Researcher: What is the target?

Modeller: It is the gamma subunit of a bacterial urease, the enzyme that breaks down urea.

Researcher: The binder is a 124-residue nanobody, and these are the sequences.

Target: MKLNYPESIAYISSELMEAARDGKMTVAEMMDWGTKLLTRDQVMEGVPEMIHDVQIECLFPDGNKLVTVHDPIR

Starting design: QVQLVESGGGLVQAGGSLRLSCAASRRTVIIFQMAWFRQAPGKEREFVAKIRIFSGRTTYGDSVKGRFTISRDNAEYLVYLQMDSLKPEDTAVYYCAAGSSVSYGTTPEAYDYWGQGTQVTVSS

Structure prediction before any mutation:
Amino acid sequence: MKLNYPESIAYISSELMEAARDGKMTVAEMMDWGTKLLTRDQVMEGVPEMIHDVQIECLFPDGNKLVTVHDPIR
Amino acid sequence: QVQLVESGGGLVQAGGSLRLSCAASRRTVIIFQMAWFRQAPGKEREFVAKIRIFSGRTTYGDSVKGRFTISRDNAEYLVYLQMDSLKPEDTAVYYCAAGSSVSYGTTPEAYDYWGQGTQVTVSS
């Protein structure tokens, strides 16, 4: 079963928010890691091209920080 | 709708091992995470372990960290709990759970679907 557009956004967002709370990655590391969460064969046709940025305010152990993942599905 | 079926529970001596399995039946929704919870008599349901389905990230309860390992078979939506170095205090009914929402975390409210449970008994 492949993810549609809202499911893909929801999944990427939830992974970023959970990983931020763990505090094991920097913002830069998370921005890179965010491009590795879903592949083209895990989403419905057309979804990669519909998602340009996922931008989430994530809670890290030392405070809220903005994480932006550009072109997350490659 | 998702149907979860646990297997692999039983009686084992302290220090022993067991492997639990949970199979998700045909799914009409996407599952984002699967987890194991346990409940001993007279206690609240306790988080044991979870796995994020697509990334594979794992999270463990403090009482089982280093002894239990959660894993999944990507092709089958099968989730396993390898339980090593078992102690009598691990005795409980173990429940498989699955979340189909954006929710994350380790509380029961993050999971929409539950199995019926499998008994694990660890004798001294």

Where is the site?

Modeller: It is mostly helical. Target Y11 lies near the nonpolar L3, A10 and L38, while the acidic E15, E18 and D22 run toward W33. The binder starts with F32 and F54 against Y11, and K50, R52 and R57 paired with the acids. Numbering is sequential along each chain, not an antibody scheme. All structures and outcomes here are computed, not measured, with each effect drawn from comparing predicted interfaces.

Researcher: Does V29Y/F54T make a better binder than the starting design?

Modeller: No, it is predicted to be a poorer one, with no reliable placement on the target. Binder V29 in CDR1 only grazes target M1, but F54 in CDR2 rests against L3, Y11 and L38. Threonine is probably too small to cover that patch, though the two mutations are not separated. The starting design remains the working design.

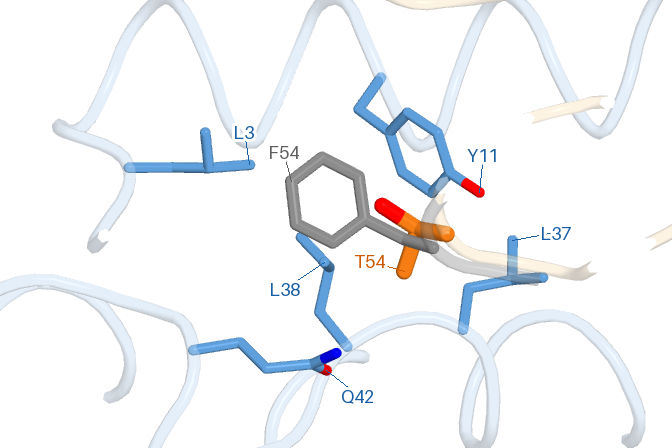
Binder F54T beside target L3, Y11 and L38, with the old side chain gray, the new one orange and target residues blue. Here and below, any dashes link polar atoms that lie close in one sampled model; the text follows the consensus of the predictions, so the two can differ.

Researcher: With T28P/R52A, does the binder become less sticky?

Modeller: Yes, it is expected to be less sticky, and its position becomes uncertain. Binder R52 in CDR2 forms salt bridges with target E15 and E18 and a hydrogen bond to S14, none of which an alanine side chain can supply. That is the likelier cause, since T28 hardly reaches target M1, but proline could also distort CDR1.

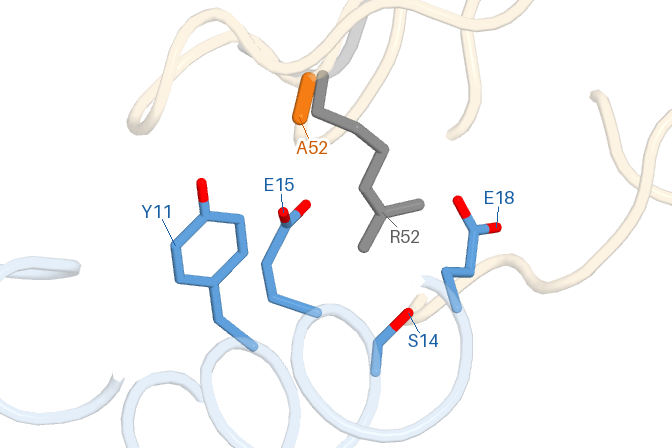
Binder R52A with target S14, E15 and E18.

Researcher: Does R52G/Y104W make it a weaker binder?

Modeller: Yes, weaker in the prediction, again without a trustworthy pose. Glycine removes the charged side chain at 52 altogether. Binder Y104 in CDR3 lies against target M17, E18 and R21, and whether tryptophan suits that spot cannot be judged from this pair.

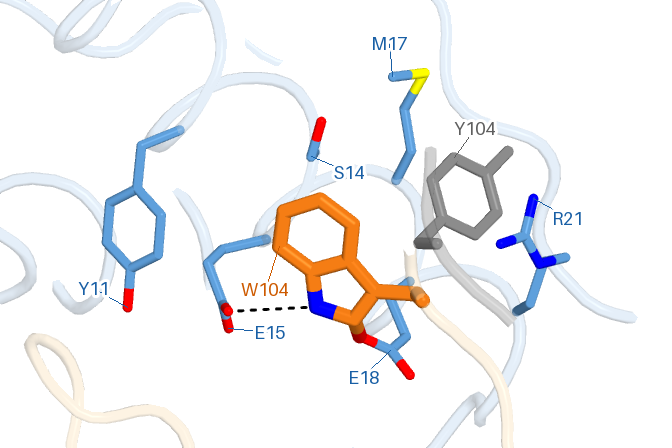
Binder Y104W with target M17, E18 and R21.

Researcher: Is binding better after F54W, or not?

Modeller: Better, as modelled. Tryptophan keeps phenylalanine's packing against target L3, Y11 and L38 and extends it to Q42. The hydrogen bonds from binder 54 and S55 to Y11 disappear, and F32 replaces I30 against L3, while V102 gains contact with Y11. The broader ring apparently buries enough surface to outweigh the losses. F54W enters the working design.

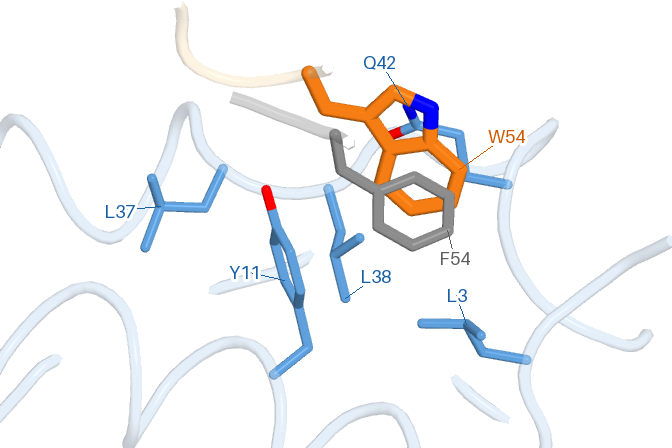
Binder F54W with target L3, Y11, L38 and Q42.

Researcher: Is F32K/S55A/R57P/V102I an upgrade?

Modeller: No, a large predicted downgrade, with no dependable pose. Lysine puts a charge where binder F32 meets target L3 and Y11. Alanine removes the hydroxyl that bonds to E15, and proline gives up R57's salt bridges to E18 and D22. V102I is a milder change beside Y11. The blame cannot be assigned to any one of them.

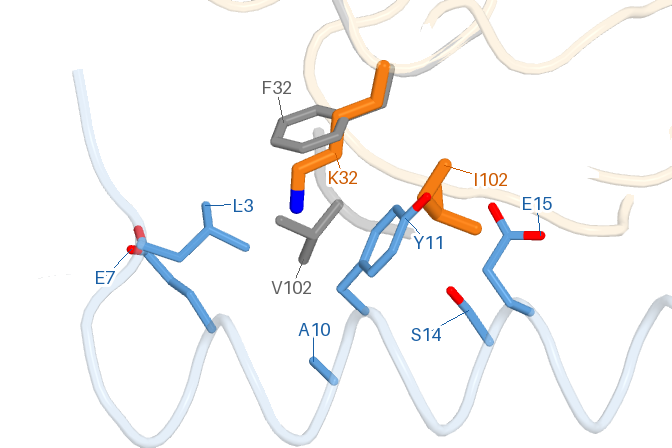
Binder V102I and F32K, laid onto the earlier design's pose, with target L3, A10, Y11 and S14.

Researcher: Is the I30M/Y104T mutant a better binder than the working design?

Modeller: No, it is computed to be poorer. Binder residue 30 trades contact with target M1 for L3. Threonine at 104 still touches S14 and E18 but lacks tyrosine's hydrogen bond to R21. That loss may matter, although the shift at 30 could too.

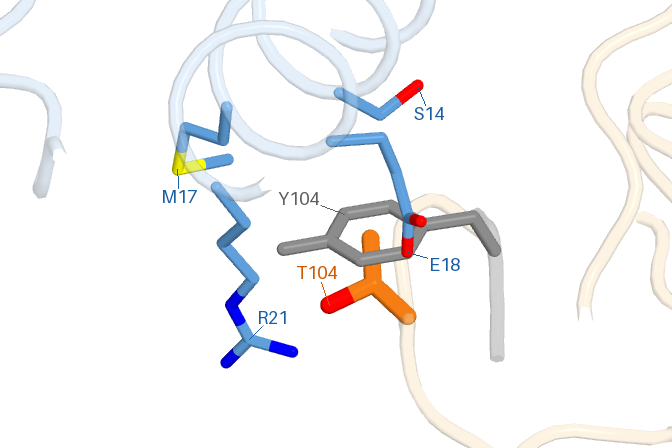
Binder Y104T with target S14, E18 and R21.

Researcher: Does I30V/W54H make the binder less sticky?

Modeller: Yes, far less sticky by prediction, and it finds no settled position. Valine trims the side chain touching target M1, while histidine puts a smaller, more polar ring where W54 spans L3, Y11, L38 and Q42. This fits a need for a large hydrophobic ring at 54, though I30V may contribute.

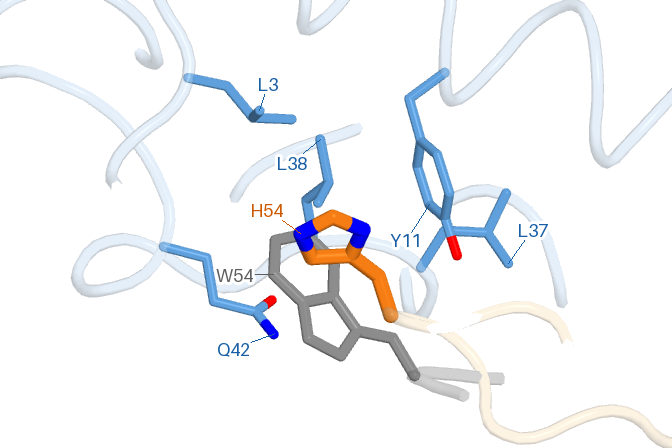
Binder W54H with target L3, Y11, L38 and Q42.

Researcher: Does R52F weaken the binder?

Modeller: Yes, predicted binding is much weaker, and the pose is no longer credible. In the working design, R52 lies against target E15 and forms a salt bridge with it. Phenylalanine offers bulk but no charge. As the only mutation here, it shows that this position matters in itself.

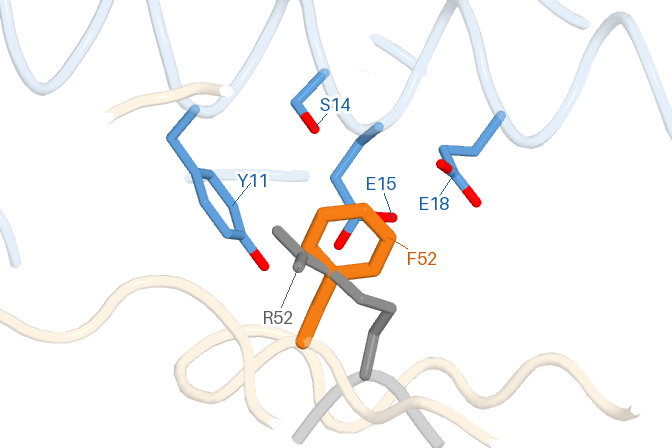
Binder R52F with target S14, E15 and E18.

Researcher: Is binding better after R52M?

Modeller: No, it is expected to be far worse, with the placement unresolved. Methionine is long and flexible like arginine, but cannot pair with target E15. Shape alone therefore seems insufficient, which points to arginine's charged, hydrogen-bonding tip.

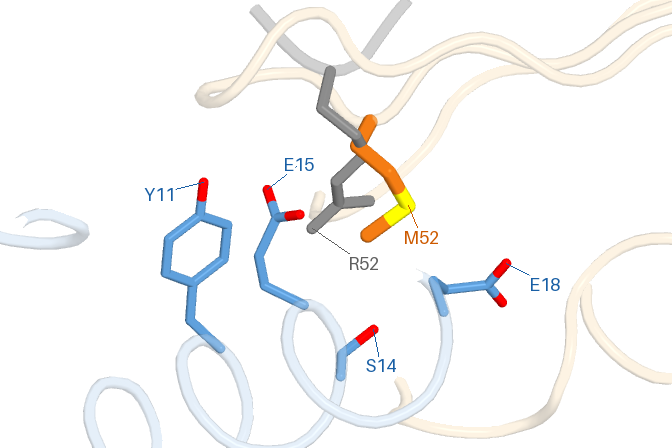
Binder R52M with target S14, E15 and E18.

Researcher: Is S55L an upgrade?

Modeller: No, a downgrade in the model. Binder S55 in CDR2 hydrogen-bonds to target E15, whereas leucine only presses against E15 and W33. Binder R57 also loses contact with A19 and W33, and V102 with Y11. New contacts with M17 and E18 apparently do not compensate. Covering an acid without giving it a polar partner is a plausible cost.

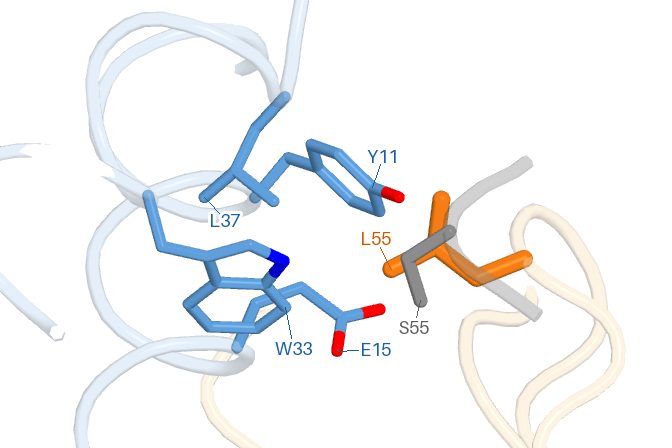
Binder S55L with target E15 and W33.

Researcher: Does F32Y/Y104H give a better binder?

Modeller: No, the predictions put it on par with the working design. Binder Y32 keeps target Y11 but loses L3. H104 gains hydrogen bonds to S14 and E15, while the bond to R21 and binder K50's salt bridge with E18 vanish. Gains and losses may cancel, and the pair is not kept.

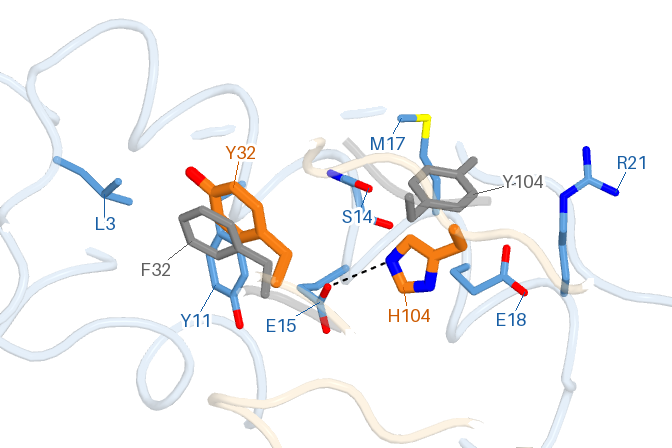
Binder Y104H and F32Y with target L3, Y11, S14, E15 and E18.

Researcher: With I30N/R57Y/V102F/S103G, does the binder become less sticky?

Modeller: No, it is predicted to become stickier. Binder Y57 gives up arginine's salt bridges but still lies against target A19 and W33, and hydrogen-bonds to D22. F102 in CDR3 loses valine's backbone bond to S14 but spreads across E7, A10 and Y11. N30 still touches M1, and G103 just brushes E18. The new rings plausibly fit these surfaces better, though no mutation is isolated. All four join the working design.

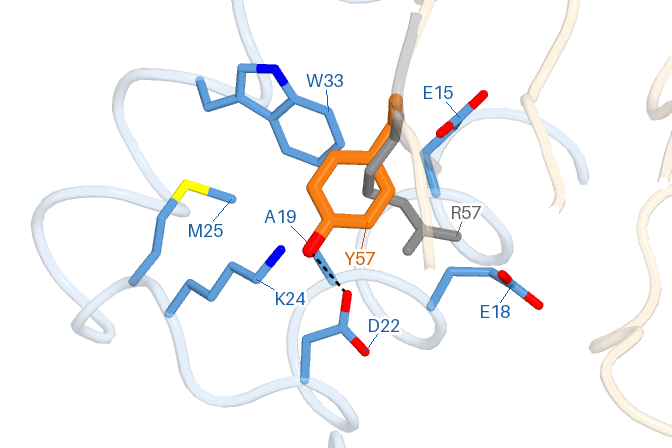
Binder R57Y with target E18, A19, D22 and W33.

Researcher: Does S55N/Y57E/T58A/Y104V make it weaker?

Modeller: Yes, far weaker as computed, with no convincing pose. Glutamate at 57 removes the ring from target A19 and W33 and brings a negative charge near D22, so repulsion is a reasonable suspect. But the mutant also alters S55, which bonds to E15, shrinks Y104 beside E18 and R21, and trims T58 at the fringe.

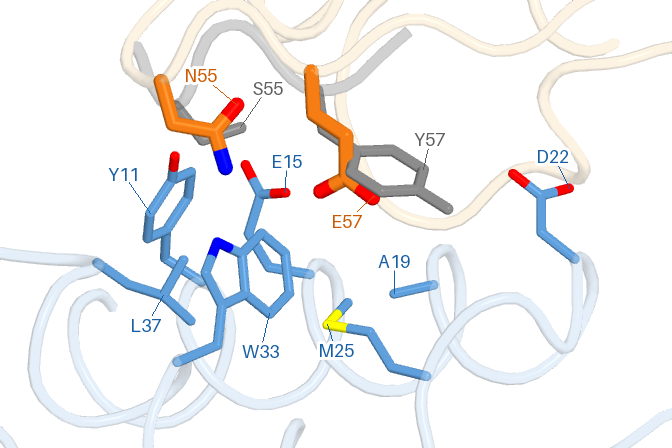
Binder Y57E and S55N, laid onto the earlier design's pose, with target E15, A19, D22 and W33.

Researcher: Is binding better after T28K/S55H, or not?

Modeller: Better, according to the prediction. Binder H55 keeps a hydrogen bond to target E15 and adds packing against Y11, W33 and L37. Y57 now reaches M25, although R52 loses some contact with S14 and E15. Unlike leucine, histidine can fill this space while satisfying the acid. It is the likelier contributor, since K28 only skims M1, but that is an inference. Both are carried forward.

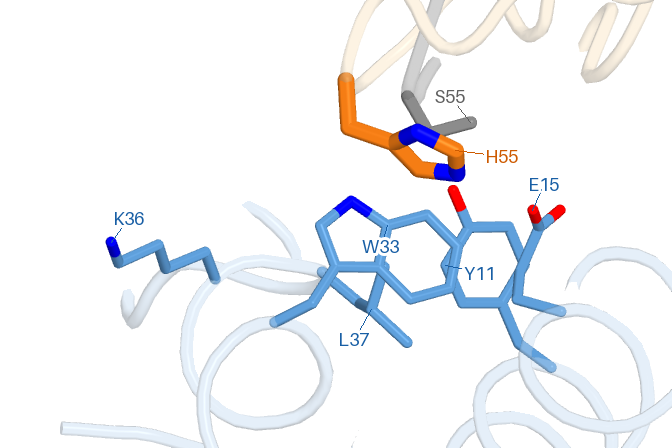
Binder S55H with target Y11, E15, W33 and L37.

Researcher: Is F32Y/Y104R an upgrade?

Modeller: Yes, a predicted upgrade, and both enter the working design. The contacts do not explain it: binder Y32 keeps target Y11 but loses L3, and R104 has less contact with E18 than tyrosine does. Added positive charge near the acidic helix might help. The earlier F32Y mutant has a different partner mutation and background, so it cannot settle the credit.

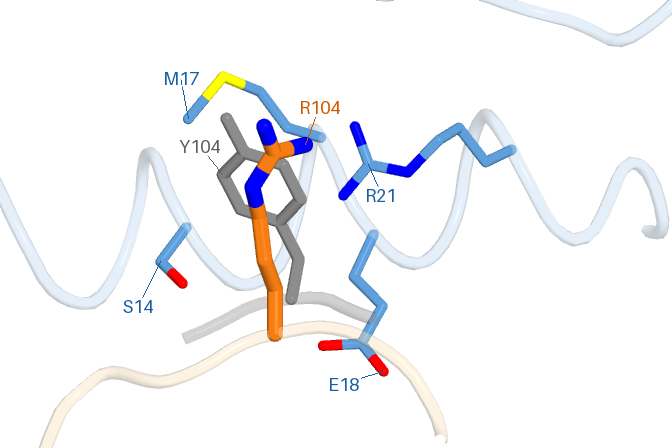
Binder Y104R with target S14, M17, E18 and R21.

Researcher: Is R52H/R104Q a better binder than the working design?

Modeller: No, it is expected to be much poorer, and cannot be placed with confidence. Binder R52 bridges to target E15 and E18, and histidine is shorter and mostly uncharged. Glutamine removes another positive charge near E18. The single mutants at 52 suggest that losing that arginine could be enough.

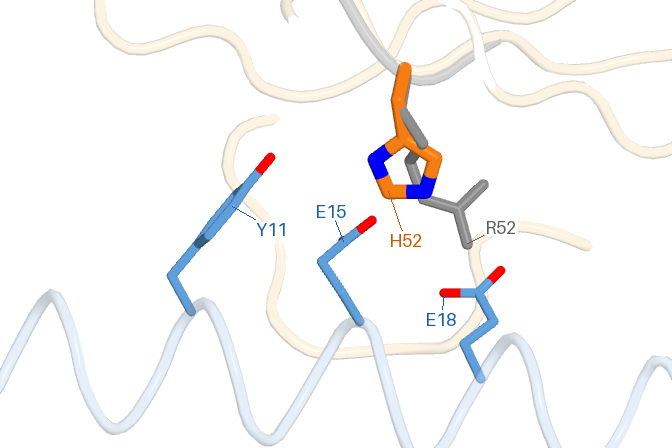
Binder R52H, laid onto the earlier design's pose, with target Y11, E15 and E18.

Researcher: Which design comes out best overall?

Modeller: The one carrying T28K/I30N/F32Y/F54W/S55H/R57Y/V102F/S103G/Y104R. It is predicted to bind far better than the starting design, and its interface is modelled with confidence.

Final design: QVQLVESGGGLVQAGGSLRLSCAASRRKVNIYQMAWFRQAPGKEREFVAKIRIWHGYTTYGDSVKGRFTISRDNAEYLVYLQMDSLKPEDTAVYYCAAGSSFGRGTTPEAYDYWGQGTQVTVSS

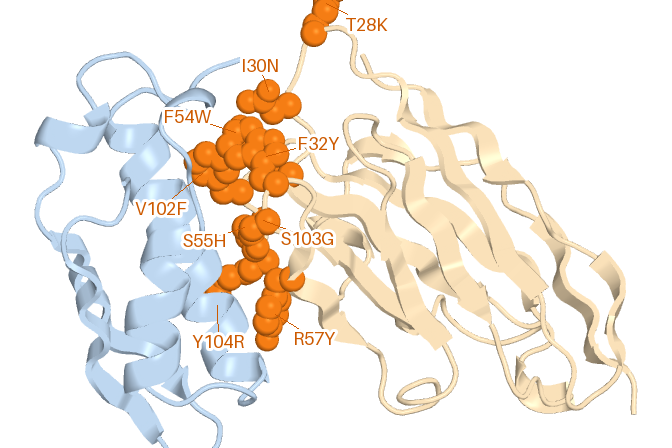
The whole final complex, with the target pale blue, the binder pale orange and side chains that differ from the start as orange spheres.

Researcher: What does this target want from a binder?

Modeller: The predictions favor aromatic rings around target Y11 and positive charge facing E15 and E18. The clearest cases are in CDR2: arginine at binder 52, with K50 also pairing with E18, and tryptophan at 54, covering L3, Y11, L38 and Q42.

They also favor histidine at 55, which both packs and hydrogen-bonds, tyrosine at 57 against A19, M25, W33 and D22, and phenylalanine at 102 over L3, E7, A10 and Y11. An aromatic at 32 stays against Y11 throughout. These preferences rest on combined mutations and are less certain, as are those at the peripheral positions 28, 30, 103 and 104.

The predictions argue against replacing R52 or putting a purely hydrophobic side chain such as leucine at 55. More tentatively, they disfavor a smaller, polar residue at 54 and an acid at 57 facing target D22.